Editing a minibinder against a Psychrobacter diphosphokinase

The target was 2-amino-4-hydroxy-6-hydroxymethyldihydropteridine diphosphokinase from Psychrobacter.

Target sequence: MRDVQNTRAIDTLETIAPETVKALLISEVVLALGSNYQAKKHLAYVQDKLVALGEAHYSDAYQNPDFTATPERPKPDYVNQCVYLRLYQARTLVALQREFAALETDCNRCRGALMTTDTVRLVTMDIDTLLIKASDTSAEWQLLSNRMPLKAHEHIGVTALLAAMGLSDKGDMVESK

Starting minibinder, 66 residues: ELTPAELAALTPAERDFVAFALRRNEENRDDLPPDVPQTFVHRSPGRRLHVEFDPDGSLRFWLRPR

Folding the sequences together gives this model.
């Protein structure tokens, strides 16, 4: 019996530059959500809005240090979460990024008097697309090259989502034998 | 891992991909997951090039047919 968990599907995924897939219609994505300011509020807002786009499944949310913090410039922790989203309607990457940017903007407006300096960068919400899968029934998951290498919380979240959905080595996926 | 002969036989596109992976690893080294290697995979005609990051910054390269 093959153990799908042991193949580390994430290490087999093709790395693809976003500019090379402009015409591709995408039916499934994995996103990274992150916030270091009113994170509970903004994560809940995005989660509520994503249901209009498709069926969503979430990794655990984790509180993580801001890796750009130093003793001289301390920064608030992030709350991070990965999301699998199966879209009701296939879209191009640009169209998806436009939708997600609109959600980020909504969160930014709720922030009030936002500091514009870089003394302490407050992030109400960042939504990053990590993985895409085309709407073709034979399509395989691809990692976007501008997001590689994945950060620790992203790797954990993507690994958990891929395992929960029963995904395996993409290249030579072998049914039960 | 690639042998010296296999490394010398990489196509220009494959060499560019290795250079890209090296740059990304250096740019992000402080954020890398501890003890978790990660692999960049480039598809070229007839084969796939795997460039694996070790958390200590070491890279390994290997080719898989198709």
């Amino acid at each position: 019996m093959r153990d799908v968990q042991n193949t580390r599907a994430i290490d087999t995924l093709e790395t693809i530059a976003p500019e090379t897939v402009k015409a591709l219609l995408i039916s499934e994505v994995v996103l990274a959500l992150g916030s270091n300011y009113q994170a509970k509020k903004h994560l809940a807002y995005v989660q509520d809005k994503l249901v209009a786009l498709g069926e969503a499944h979430y990794s655990d949310a984790y509180q993580n240090p801001d890796f750009t913090a130093t003793p001289e410039r301390p920064k608030p922790d992030y709350v991070n979460q990965c999301v699998y989203l199966r879209l009701y309607q296939a879209r191009t990457l640009v169209a998806l990024q436009r939708e997600f940017a609109a959600l980020e903007t909504d969160c930014n407006r709720c922030r009030g008097a936002l500091m514009t300096t870089d003394t302490v960068r407050l992030v109400t919400m960042d939504i990053d697309t990590l993985l895409i899968k085309a709407s073709d029934t034979s399509a395989e998951w691809q990692l976007l090259s501008n997001r590689m290498p994945l950060k620790a919380h992203e790797h954990i979240g993507v690994t958990a989502l891929l395992a929960a959905m029963g995904l395996s080595d993409k290249g030579d996926m072998v049914e039960s034998k | 891992e690639l042998t010296p002969a296999e490394l010398a036989a990489l196509t220009p596109a494959e060499r560019d991909f290795v250079a890209f992976a090296l740059r990304r690893n250096e740019e992000n080294r402080d954020d890398l997951p501890p003890d978790v290697p990660q692999t960049f995979v480039h598809r070229s005609p007839g084969r796939r090039l795997h460039v694996e990051f070790d958390p200590d910054g070491s890279l390994r390269f290997w080719l898989r047919p198709r």

Every structure and outcome here reflects how a computer model saw the interface, and none was measured in a lab.

Trial 1. We begin with F20K and R64M, which together sent predicted affinity far below that of the starting design, our first baseline. Phe20, on the binder's second helix, had rested against the target's Ser145, while Arg64, on the binder's third strand, had no consistent partner. The variant could not be placed on the target with confidence. Trading an aromatic ring for a flexible, charged chain at a contact site seems the likelier cause, but the two edits were not separated.

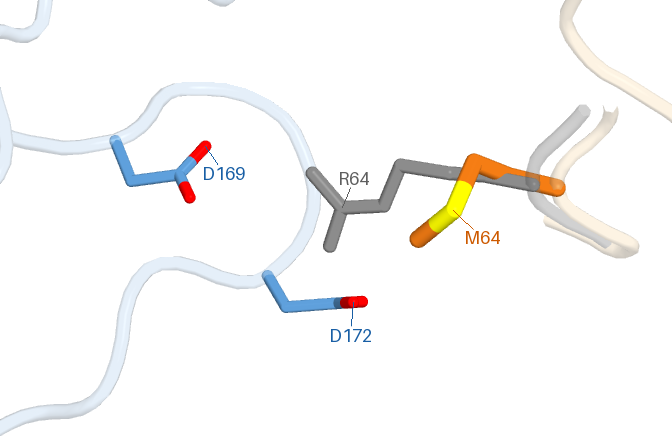
R64M laid onto the baseline pose near the target's Asp169 and Asp172, with the old side chain gray, the new one orange and target residues blue. These views use one predicted model apiece and draw its polar contacts as dashes; the description keeps to bonds found in a majority of the models.

Trial 2. With R24Q and V41I, computed binding went down steeply, and no reliable pose emerged. From the second helix, the binder's Arg24 had donated hydrogen bonds to the backbone of the target's Asn146 and Met148. Val41, on the binder's first strand, had touched the target's Leu13 and Glu14 and paired backbone to backbone with Thr15. Glutamine lacks arginine's reach and charge, and isoleucine may have crowded the paired strands. Either could have been responsible.

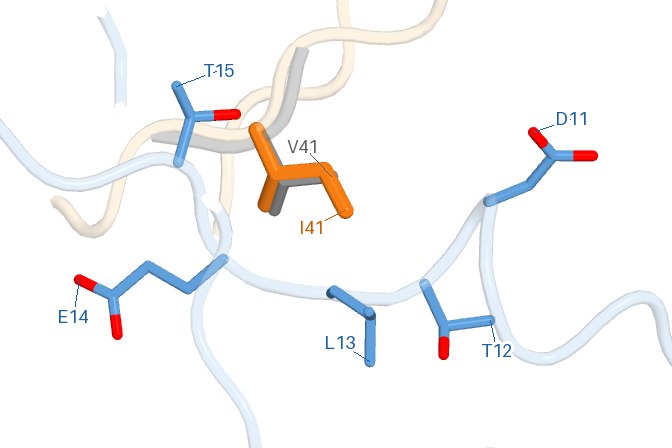
V41I laid onto the baseline pose beside target residues Asp11 through Thr15.

Trial 3. The neighboring edits Q38T and T39V came out far behind in the prediction. Both sat on the binder's first strand. Gln38 had lain against the target's Pro149, Leu150 and His155 and hydrogen-bonded to the Leu150 backbone, while Thr39 had touched the target's Asp11. The variant's placement was too uncertain to read new contacts. Threonine was plausibly too short to do the glutamine's job, though this trial alone could not assign blame.

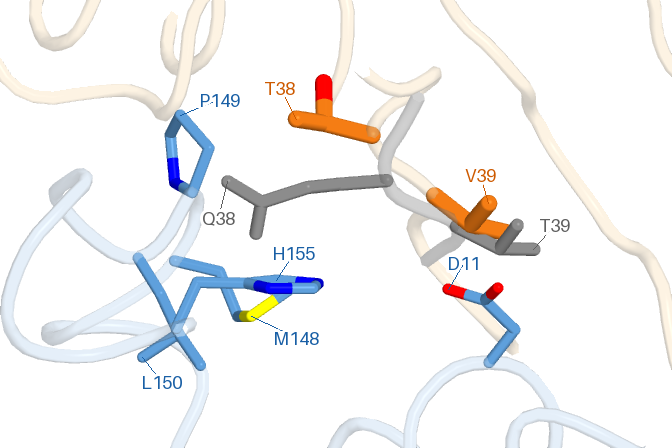
Q38T and T39V laid onto the baseline pose, with the target's Asp11, Met148, Pro149, Leu150 and His155.

Trial 4. Next came L7R and N28G, and predicted affinity rose. Position 7, on the binder's first helix, made no lasting contact as either residue. In the loop after the second helix, Asn28 had touched the target's Pro149, and glycine gave that up. The binder shifted: its Phe17 gained the target's Met148, its Asp31 gained Lys151, and its Thr39 moved from Asp11 to Thr12. Meanwhile its Gln38 let go of Pro149, and its Val41 stopped packing against Leu13. Glycine's flexibility may have let the loop settle differently, although a contribution from Arg7 could not be excluded. Both edits entered the baseline.

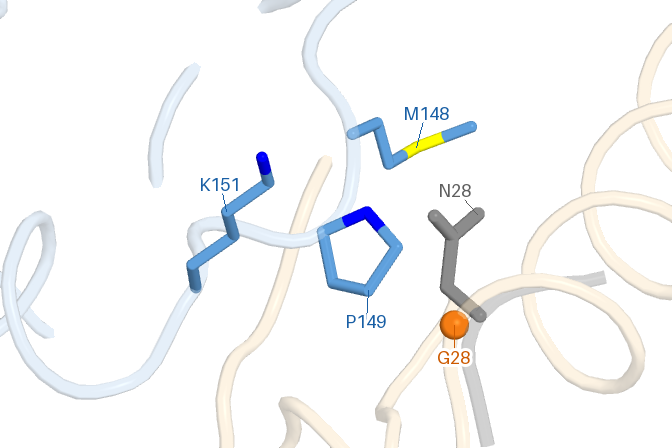
N28G with the target's Met148, Pro149 and Lys151.

Trial 5. The pairing of L32E with Q38T underperformed the new baseline in silico by a wide margin and left the binding mode unresolved. The binder's loop residue Leu32 had no stable contact in that baseline, whereas its Gln38 still hydrogen-bonded to the target's Leu150 backbone and lay against Leu150 and His155. Q38T had now appeared in two large losses, which suggested that glutamine's reach mattered, although the added charge at position 32 could also have hurt.

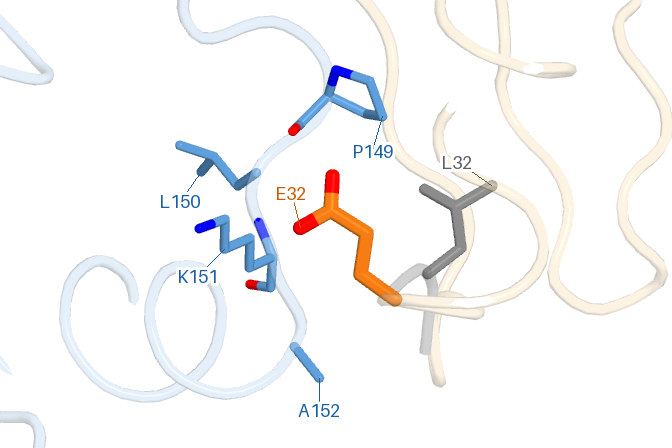
L32E laid onto the baseline pose beside the target's Pro149, Leu150, Lys151 and Ala152.

Trial 6. A variant carrying V36A and F53V was predicted to bind much worse. The binder's Val36, in the loop leading to the first strand, had leaned on the target's His155. Its Phe53, on the second strand, had covered the target's Met148 and Pro149. Each edit shrank a hydrophobic side chain, probably leaving gaps in the packing, and the model found no convincing arrangement for the complex.

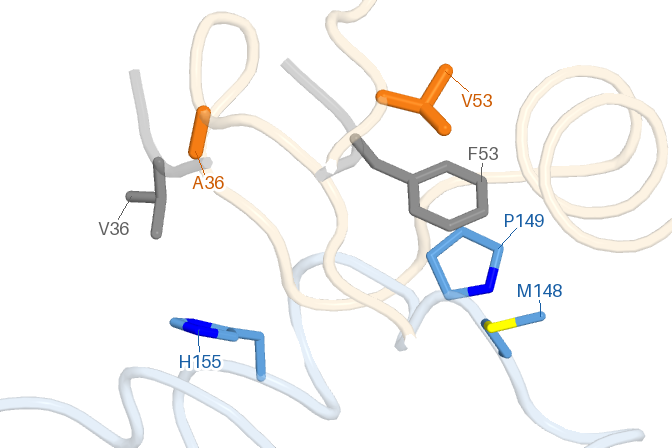
F53V and V36A laid onto the baseline pose, with the target's Met148, Pro149 and His155.

Trial 7. R24K and F40M look conservative on paper, and predicted affinity fell sharply. The binder's Arg24 had hydrogen-bonded to the target's Met148 backbone. Its Phe40, on the first strand, had nestled among the target's Leu13, Thr15, Leu143, Met148 and Pro149, a largely nonpolar patch. Lysine kept the charge and methionine the hydrophobicity, yet no dependable pose remained. Shape may therefore have mattered, whether arginine's flat tip, phenylalanine's rigid ring or both.

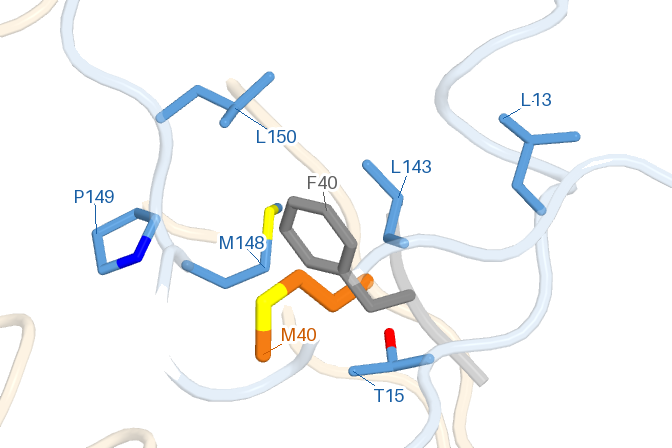
F40M among the target's Leu13, Thr15, Leu143, Met148, Pro149 and Leu150.

Trial 8. When F40D was combined with F53V, the design finished far behind the baseline in the prediction. The two binder rings had both met the target's Met148 and Pro149, with Phe40 also reaching Leu13, Thr15 and Leu143. Without them, the binder had no trustworthy position. Burying aspartate's charge in such a patch would be costly, and valine offers much less surface than phenylalanine, so both edits were suspect.

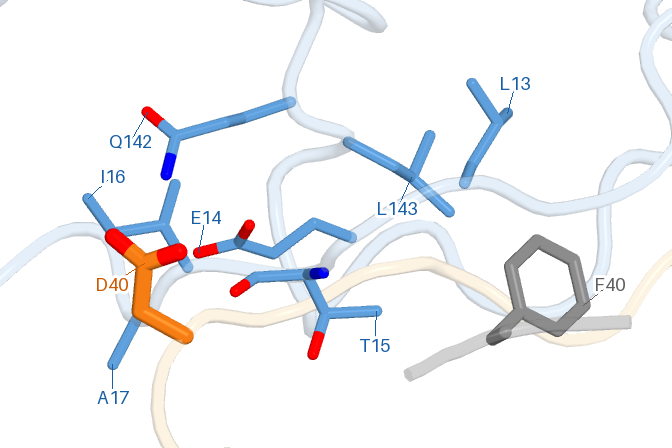
F40D laid onto the baseline pose, with target residues Leu13 through Ala17, Gln142 and Leu143.

Trial 9. With the single edit V41S, computed binding went up. The binder's Val41 had packed against the target's Thr12 and made main-chain hydrogen bonds with Leu13 and Thr15. Serine dropped the packing and kept the bonds. Elsewhere, the binder's Pro33 gained the target's His155, and its Arg48 formed salt bridges with Glu14 and Glu140. This position apparently worked through its backbone, and a smaller side chain may have eased the fit, a reading consistent with the earlier loss involving isoleucine. Ser41 joined the baseline.

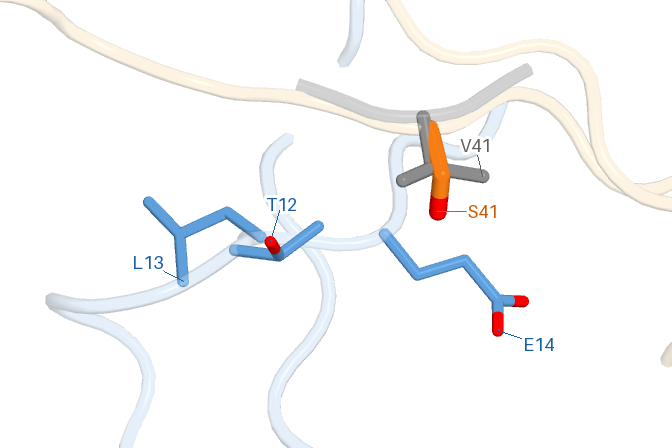
V41S beside the target's Thr12, Leu13 and Glu14.

Trial 10. D30G left predicted affinity essentially unchanged. Asp30, in the binder's long loop, had no regular partner on the target, and the glycine only grazed the target's Phe67. There seemed to be little to gain or lose at this peripheral spot, and the baseline kept its aspartate.

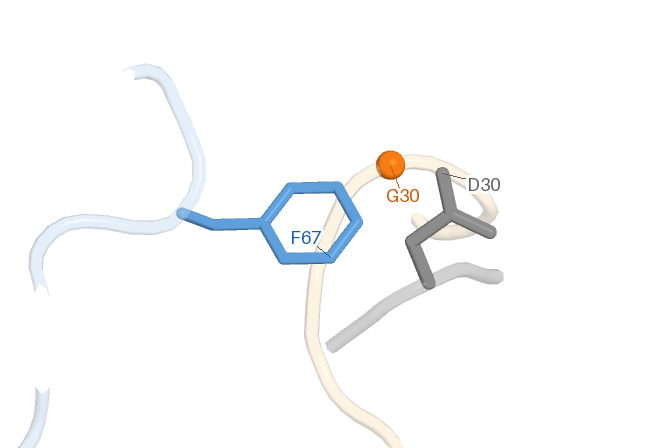
D30G with the target's Phe67.

Trial 11. The edits F20Y and R48Q drove computed binding down a long way. The binder's Phe20 had packed against the target's Ser145 and Met148, and its Arg48, on the second strand, had paired with Glu14 and Glu140. Neither replacement held a contact. The pose moved, and the binder's loop suffered too: Asp31 lost the target's Lys151 and its backbone bond to Ala152, and Leu32 lost the contact it had by then regained with Pro149. Neutral glutamine cannot form salt bridges, and tyrosine's hydroxyl may have fitted poorly, but their shares of the loss were unknown.

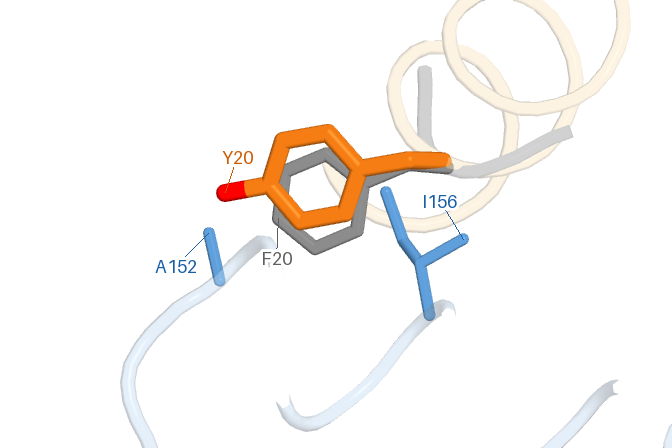
F20Y, with the old binder laid onto the new pose and the target's Ala152 and Ile156 drawn.

Trial 12. On its own, F40Q was predicted to bind far worse. The binder's glutamine still touched the target's Thr15, Leu143 and Met148, but it missed Leu13 and Pro149, which the ring had also covered. The salt bridge from the binder's Arg48 to the target's Glu140 disappeared as well. Here the loss belonged to position 40 alone. A flexible, polar chain presumably could not fill the patch as a broad, nonpolar ring had.

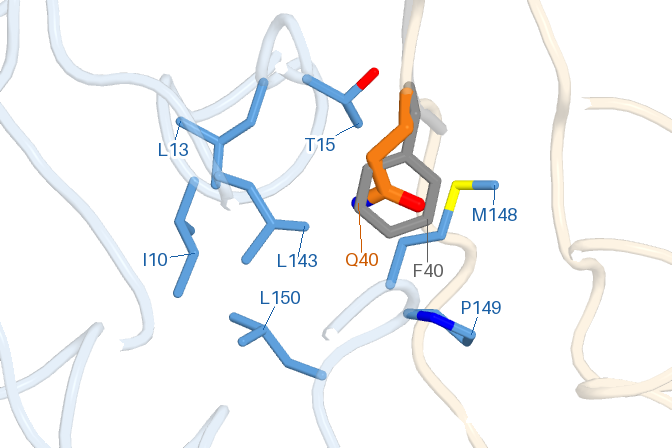
F40Q among the target's Ile10, Leu13, Thr15, Leu143, Met148, Pro149 and Leu150.

Trial 13. Together, P37T and T39V outperformed the baseline in silico. Binder position 37, just before the first strand, had no persistent contact before or after. Val39, like the threonine it replaced, touched the target's Thr12 and paired with the Leu13 backbone. The binder's Arg24 exchanged its hydrogen bond to Met148 for packing against Pro149, and its Phe20 lost Ser145. These contacts did not explain the gain, though both new residues favor strand geometry and may have steadied this segment. Valine's acceptance here, albeit in a different baseline, pointed further toward Q38T as the trouble in trial 3. Both edits were carried forward.

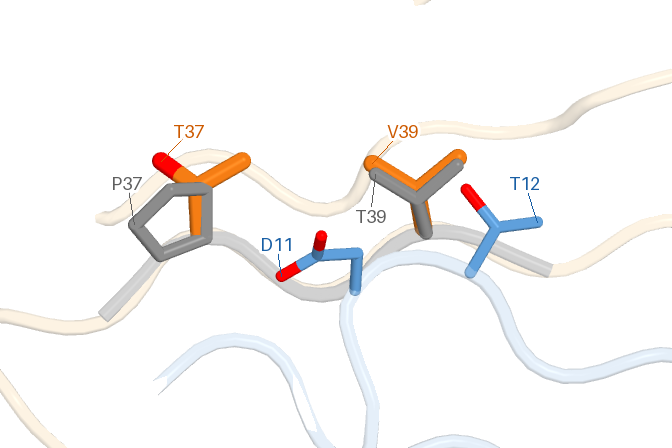
T39V and P37T with the target's Asp11 and Thr12.

Trial 14. Under R48K and F53A, predicted affinity fell heavily, and the model could not settle on a pose. On the binder's second strand, Arg48 had formed a salt bridge with the target's Glu14, and Phe53 had rested on Pro149. Lysine could in principle have kept the ion pair, so removing the ring was perhaps the more damaging edit, although neither was tested alone.

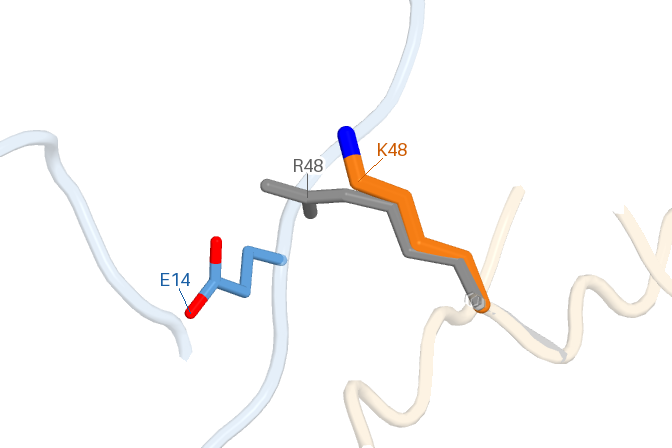
R48K laid onto the baseline pose beside the target's Glu14.

Trial 15. F40V with F53Y underperformed greatly in silico, and the complex was too uncertain to interpret. The binder's Phe40 had spanned the patch formed by the target's Leu13, Thr15, Leu143, Met148 and Pro149, with its Phe53 also on Pro149. Valine was nonpolar but probably too small for that space. Tyrosine preserved a ring while adding a hydroxyl, whose own effect could not be distinguished.

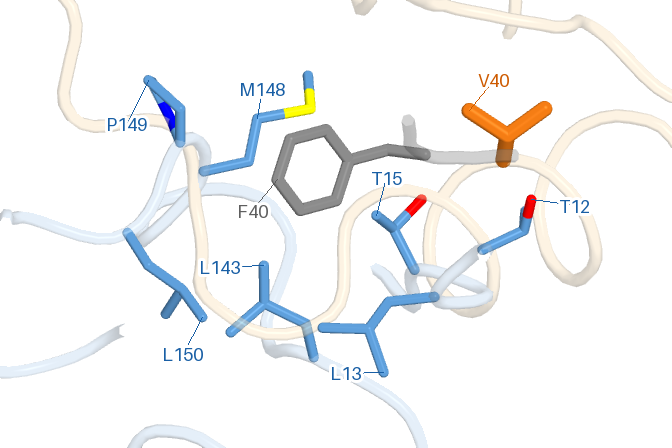
F40V laid onto the baseline pose, with the target's Thr12, Leu13, Thr15, Leu143, Met148, Pro149 and Leu150.

The best design was the one from trial 13, carrying L7R, N28G, P37T, T39V and V41S. It was predicted to bind far better than the starting design, with a confidently modelled interface.

Final sequence: ELTPAERAALTPAERDFVAFALRRNEEGRDDLPPDVTQVFSHRSPGRRLHVEFDPDGSLRFWLRPR

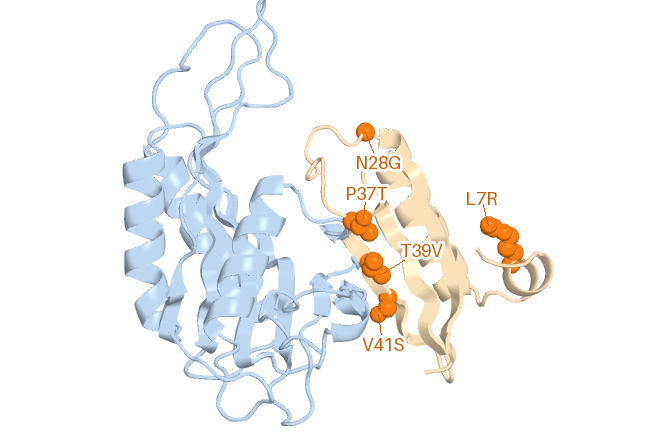
The whole final complex, with the target pale blue, the binder pale orange and side chains that differ from the start as orange spheres.

So what does this target want? The predictions favored a binder strand whose backbone paired with the target's Leu13 and Thr15, with valine at binder position 39 and a small serine at 41. Between them, they favored phenylalanine at 40, filling the nonpolar patch. That was the clearest side-chain requirement, since glutamine alone caused a large predicted loss and every other replacement also belonged to a losing variant.

The remaining preferences rested on paired edits or modelled contacts and were less certain. Binder rings at 17, 20 and 53 gathered around the target's Met148 and Pro149, with Arg24 alongside. Gln38 reached the target's Leu150 backbone, and Arg43 and Arg48 complemented its Glu14. In the binder's loop, Asp31 met the target's Lys151 and Ala152, while nonpolar Leu32, Pro33 and Val36 covered Pro149, Ala152 and His155. Glycine at 28 and threonine at 37 accompanied gains without steady contacts of their own. The predictions argued against shrinking the aromatic side chains or making them polar, shortening Gln38, adding bulk at 41, and replacing the arginines at 24 and 48.